User: The target is an archaeal 5'-deoxynucleotidase: MDLDAAMDRIKHLNRAGWVLAGHDAPESVAAHSWGMAVRCLQHCPEDLDLATVLSMALVHDLAEAVVGDITPHDGVDKAEKHAQERAAMASIAPQWLDLWDLYEAGDSPEAVFVKRMDSLDMAAQAVAYEAQGLIDGAPFVASAERRLAGTQWSTDS

The starting design is an 84-residue minibinder: QSEAERFQEGLDVFWELQSNYLSALYAEADALDGGDGEAFEAKIDLIMLAIARLFLEMKRNPSMTPSDLRDESFRAARAILASQ

In silico complex, binder last:
């Protein structure tokens, strides 16, 4: 699948988590990526490379055009999910594979920041959907809290 | 107050806290001579998620008011900021 076809697909690919929660017409993967990029733009610390941050946000879910939006409910382990998505990225946009690898590794300041914004975007979207009566948002907010706590390394132990 | 009105007021408080709190915290961190390392930013994110959790608790608890949401959110924020 080439990049143009992948871009068209993610513009129409429903976020699977919302579908599983009972939302019939949720945001697309592309809409999520856009909302996350806006959040990154709004909150990016001055000492981070904004171009890297925004590029990560825009491409981080592009592999879902091929593999779909894999959720924890699908029973796919993290290593298998990563391998499938990496193969998809190598096919769709090999020119961004290094950027995608940097994001997935999650140990650069830019990647850590973008992953935090992904969690905040999910929590904010869950609140908005629950306010509209479309889903039970509590599991998504709790998941975002766990992800943030799990990415918090302790230098003081 | 109707359930829908309580919800809308709570949602308005949620968005207000998300917007104003971030602005106030970043301004205060800048005033503290750039003491805004990764640990501080992670605390900001935890505060934003705590506010979201409290809003959803307000939805499930009819006796919790939008004013309670605001008060509990400030209490949670102070506790998170005071943690190491």
């Amino acid at each position: 699948m080439d990049l143009d076809a992948a871009m068209d697909r993610i513009k129409h690919l429903n976020r699977a988590g919302w579908v599983l929660a009972g939302h019939d017409a949720p945001e697309s993967v592309a809409a999520h990526s856009w909302g996350m990029a806006v959040r990154c733009l709004q909150h990016c610390p001055e000492d981070l490379d904004l171009a890297t941050v925004l590029s990560m946000a825009l491409v981080h879910d592009l592999a879902e055009a091929v593999v779909g939006d894999i959720t924890p409910h699908d029973g796919v382990d993290k290593a298998e999910k990563h391998a499938q998505e990496r193969a998809a990225m190598a096919s769709i946009a090999p020119q961004w594979l290094d950027l995608w690898d940097l994001y997935e590794a999650g140990d650069s300041p830019e990647a850590v920041f973008v992953k935090r914004m992904d969690s905040l975007d999910m929590a904010a979207q869950a609140v908005a959907y629950e306010a509209q009566g479309l889903i039970d948002g509590a599991p998504f907010v709790a998941s975002a809290e766990r992800r943030l706590a799990g990415t918090q390394w302790s230098t003081d132990s | 107050q109707s359930e829908a009105e309580r919800f809308q007021e709570g949602l308005d408080v949620f968005w207000e806290l998300q917007s104003n709190y971030l602005s106030a915290l970043y301004a205060e961190a800048d005033a503290l001579d750039g003491g805004d390392g990764e640990a501080f930013e992670a605390k900001i994110d935890l505060i934003m998620l705590a506010i979201a959790r409290l809003f959803l608790e307000m939805k499930r608890n009819p006796s919790m008011t939008p004013s309670d949401l605001r008060d509990e959110s400030f209490r949670a924020a102070r506790a998170i900021l005071a943690s190491q």

How does it sit on the target?

Model: It uses two helices. On the first, binder L11, F14, W15 and L22 rest against target A131, V127, A124 and H43, respectively. On the second, binder L49, A52, F55 and L56 cover a largely nonpolar surface that includes target L120, V127, V141 and L148. Salt bridges flank this patch, joining binder E41 and D45 to target R116, binder R53 to target E145, and binder K59 and R60 to target E130. These structures, and each substitution's effect on binding, are computed rather than measured.

User: Can the L11K design out-bind the starting sequence?

Model: No, it is predicted to fall short. Binder L11 lies against target A131, whereas the lysine design has no reliable placement. A charged side chain probably suits that small nonpolar contact poorly.

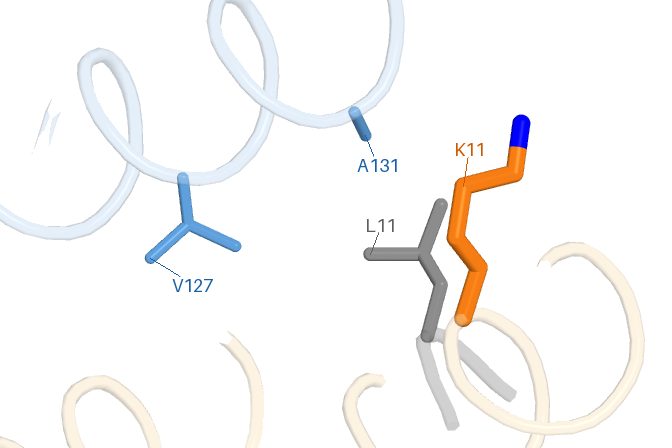
L11K near target V127 and A131, with the old side chain gray, the new one orange and target residues blue. Throughout, dashed lines are the polar contacts of just the one model drawn; the discussion ignores those that don't recur across predictions.

User: Would leaving out F55M mean missing a better binder?

Model: No, predicted binding declines. Binder F55 sits against target V127, and with methionine the binding arrangement becomes uncertain. The broad, rigid ring may cover this surface better than a flexible chain, although both are hydrophobic.

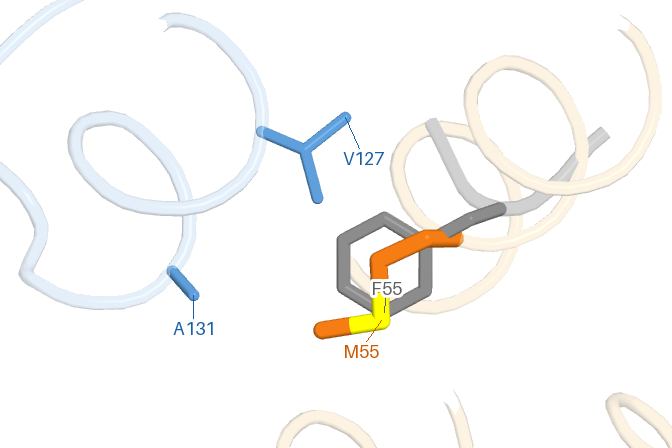
F55M beside target V127 and A131.

User: What would you expect E38I to do to binding, if anything?

Model: Probably nothing, as the prediction is about level. Binder E38 only grazes target P109, and isoleucine finds no lasting contact, so little seems lost or gained. The starting design remains the parent sequence.

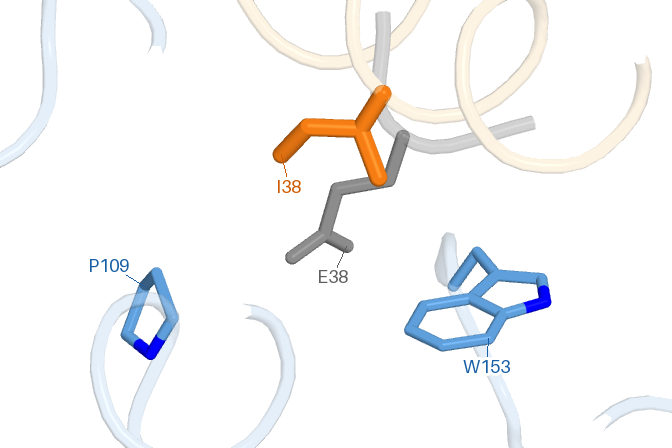
E38I with target P109 and W153.

User: Does G37K retain, exceed or fall short of the parent sequence's binding?

Model: It exceeds it by a large predicted margin. Binder G37, on the second helix, has no stable partner, while lysine forms a salt bridge with D47 in a target loop. The first helix adjusts too: binder S23 hydrogen-bonds to target Q42, binder F14 reaches target A124, and binder Y26 replaces L22 against target H43. Binder L56 loses touch with target G137. The new charge pair plausibly anchors this end of the interface, and G37K is carried forward.

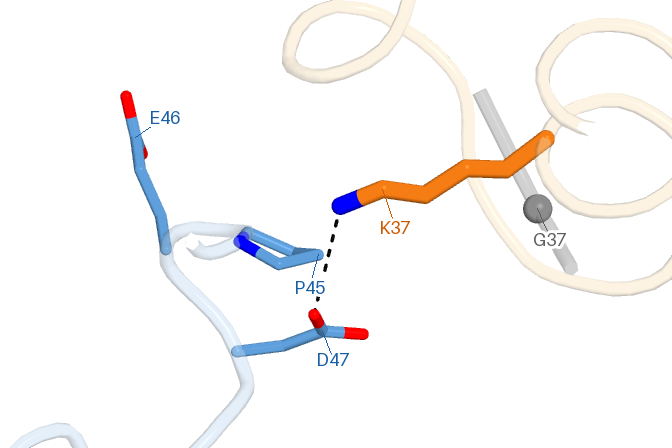
G37K beside target P45, E46 and D47.

User: Is binding enhanced by K37R?

Model: No, it is predicted to diminish. Arginine pairs with target D47 just as lysine does, so the contacts do not explain the difference. The parent sequence keeps K37.

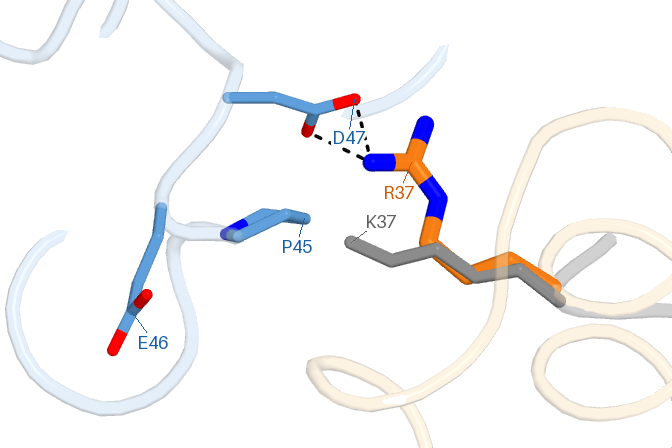
K37R beside target P45, E46 and D47.

User: Can the D45W design out-bind the parent sequence?

Model: No, its computed binding falls far short. Binder D45 forms a salt bridge with target R116 and touches L148. Tryptophan spreads over target R116, M117, L120 and L148 but cannot pair charges. Binder E41 also loses its bridge to R116, and binder M48 its contact with target A123. The added nonpolar surface apparently cannot repay those losses.

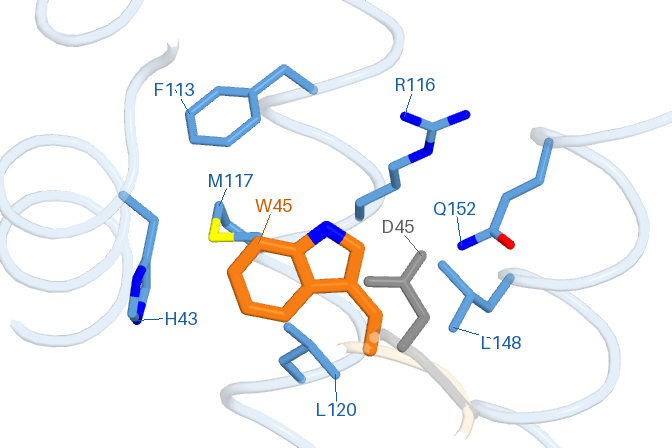
D45W among target residues including R116, M117, L120 and L148.

User: If I skip K59Y, do I miss a better binder?

Model: No, predicted binding drops steeply. Binder K59, late in the second helix, makes a salt bridge with target E130 and hydrogen-bonds to its backbone. Tyrosine keeps the hydrogen bond and lies against target E130 and A131, which points to the missing charge pair as the likely cost.

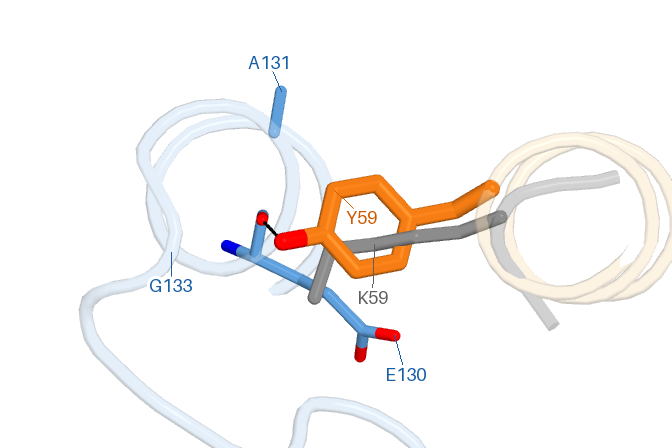
K59Y near target E130, A131 and G133.

User: What effect would you expect from A52K?

Model: Much weaker binding is predicted. Binder A52 fits against target V141 in the middle of the nonpolar patch, and the lysine design yields no dependable complex. There is probably too little room for a long, charged side chain.

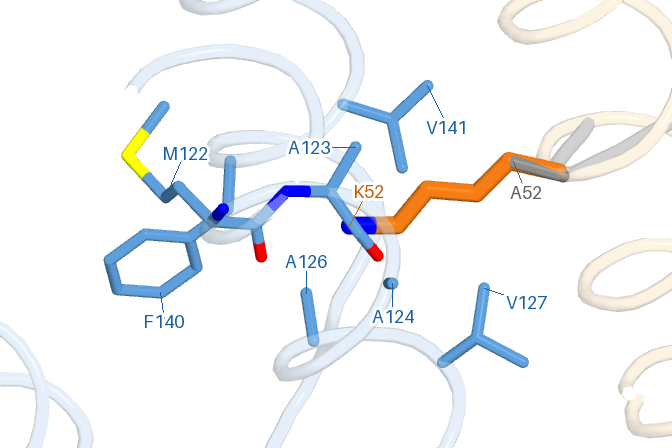
A52K laid onto the parent sequence's pose, with target residues including A123, V127, F140 and V141.

User: Determine whether M48R retains, exceeds or falls short of the parent sequence's binding.

Model: It falls far short in the prediction. Binder M48 contacts target L120, A123 and A124. Arginine keeps L120 and hydrogen-bonds to target H43, but brings its positive charge close to target R39. Binder L11, F14 and W15 lose contacts, while F7, D45 and L46 gain some. Repulsion from R39 may be unsettling the fit.

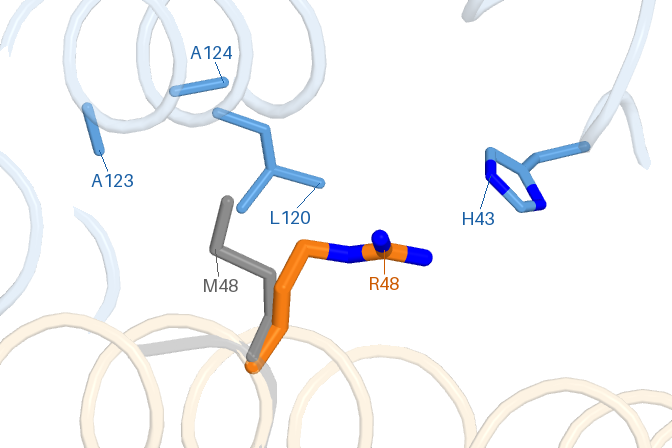
M48R with target H43, L120, A123 and A124.

User: Does L49H enhance binding to the target?

Model: No, modelled binding is greatly diminished. Binder L49 nestles among target L120, A144, E145 and L148, and the histidine design cannot be placed with confidence. A polar ring is probably a poor match for this mostly hydrophobic hollow.

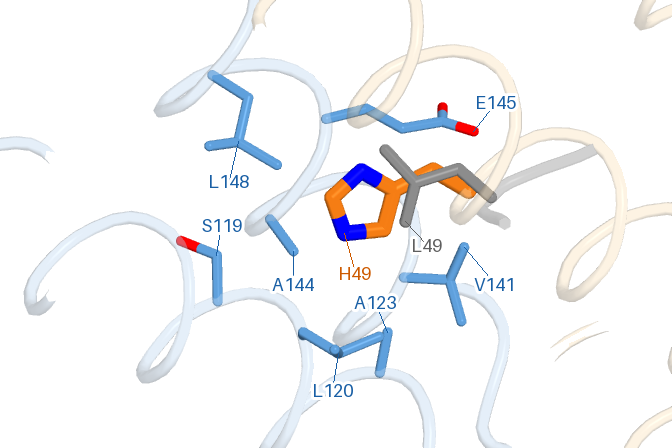
L49H among target residues including L120, A144, E145 and L148.

User: Can the A42R design out-bind the parent sequence?

Model: Yes, it is predicted to. Binder A42 makes no consistent contact, whereas arginine reaches the target's terminal loop, lying against W153 and forming a salt bridge with D156. Binder E38, a helical turn away, now also touches target W153 and hydrogen-bonds to S154. Arginine's length and charge seem to draw this loop into the interface. A42R joins G37K in the parent sequence.

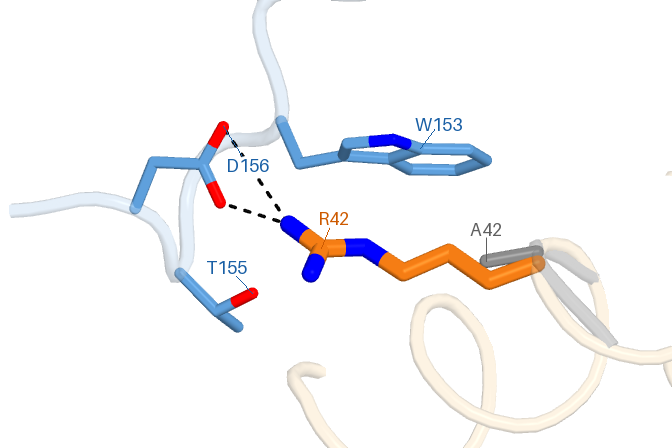
A42R beside target W153, T155 and D156.

User: Would passing over A4E cost me a better binder?

Model: No, binding is expected to decline. Neither alanine nor glutamate at this early position in the binder's first helix keeps contact with the target. Binder E38 loses its hydrogen bonds to target S154 and T155, but the contacts do not show why a remote substitution has that effect.

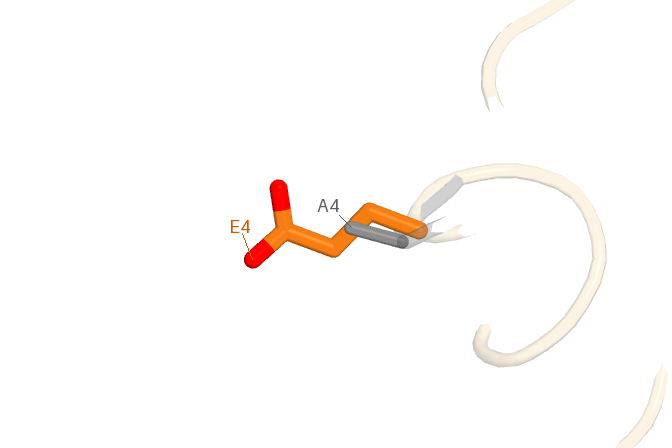
A4E, with no target residue close enough to be drawn.

User: What is M48D likely to do to binding strength?

Model: It is predicted to strengthen it. Aspartate keeps methionine's contact with target L120 but gives up A123 and A124, and binder Q18 gains a hydrogen bond to target R39. Binder E41 loses its bridge to target R116, and binder R53 sits less snugly against target E145 while staying paired with it. Since arginine fares much worse than methionine here and aspartate better, the position plausibly favors a charge opposite to R39, though no direct salt bridge appears. M48D is carried forward.

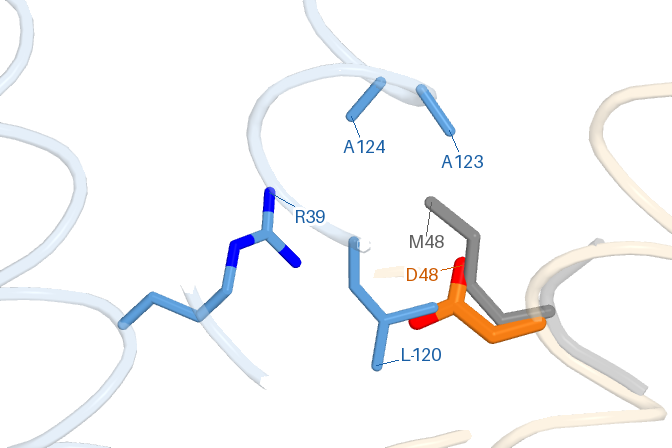
M48D with target R39, L120, A123 and A124.

User: Does R53Y retain, exceed or fall short of the parent sequence's binding?

Model: Its predicted binding falls far short. Binder R53 forms a salt bridge with target E145, and with tyrosine no trustworthy arrangement emerges. That charge pair may help hold the second helix in position.

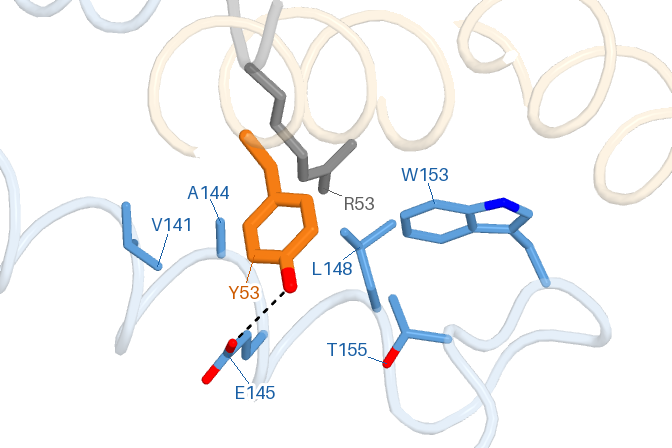
R53Y near target residues including V141, E145 and L148.

User: Is binding enhanced by R42L?

Model: No, it is predicted to diminish sharply. Leucine touches target L148 but gives up arginine's contacts with W153 and D156, and binder E38 lets go of target W153 and S154. This supports the idea that arginine secures that loop, so R42 stays.

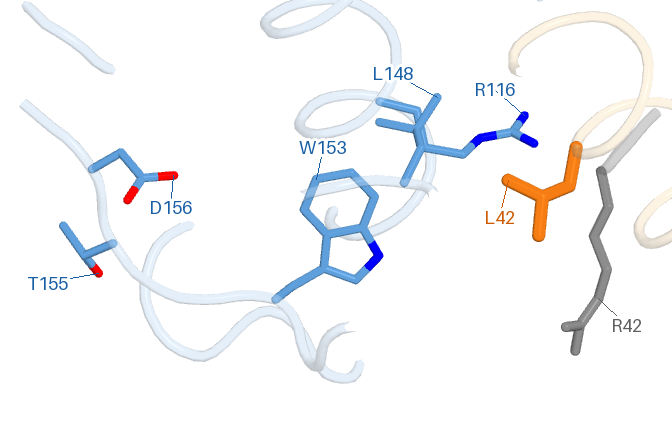
R42L with target residues including L148, W153 and D156.

User: Which design is best overall?

Model: G37K+A42R+M48D, which has a confidently modelled interface and is predicted to bind far better than the start. Its sequence is: QSEAERFQEGLDVFWELQSNYLSALYAEADALDGGDKEAFERKIDLIDLAIARLFLEMKRNPSMTPSDLRDESFRAARAILASQ

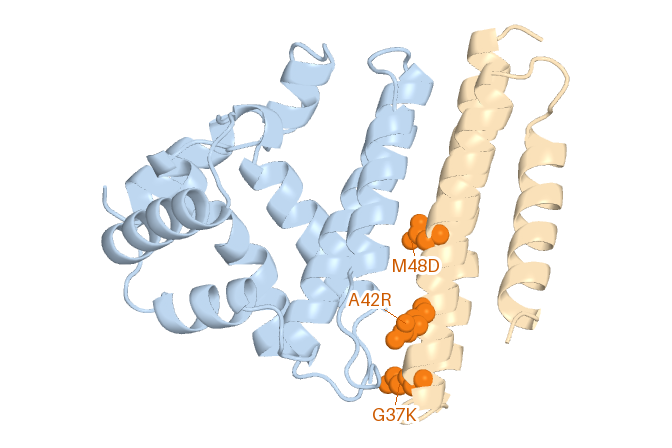
The whole final complex, with the target pale blue, the binder pale orange and the side chains of G37K+A42R+M48D as orange spheres.

User: What does this target want from a binder?

Model: The predictions favor a nonpolar center surrounded by complementary charges. In the center, they prefer leucine at binder positions 11 and 49, a small alanine at 52 and an aromatic phenylalanine at 55, facing target A131, L120, V141 and V127, respectively.

Around it, they favor binder K37 opposite target D47, binder R42 against target W153 and D156, binder D45 opposite target R116, binder R53 opposite target E145, and binder K59 opposite target E130. At binder position 48, near target R39, aspartate is preferred.

They disfavor charged or polar residues in the nonpolar center, a positive charge near target R39, and trading a salt bridge for hydrophobic bulk. Even conservative substitutions such as K37R and F55M lower predicted binding, so side-chain shape appears to matter along with chemistry.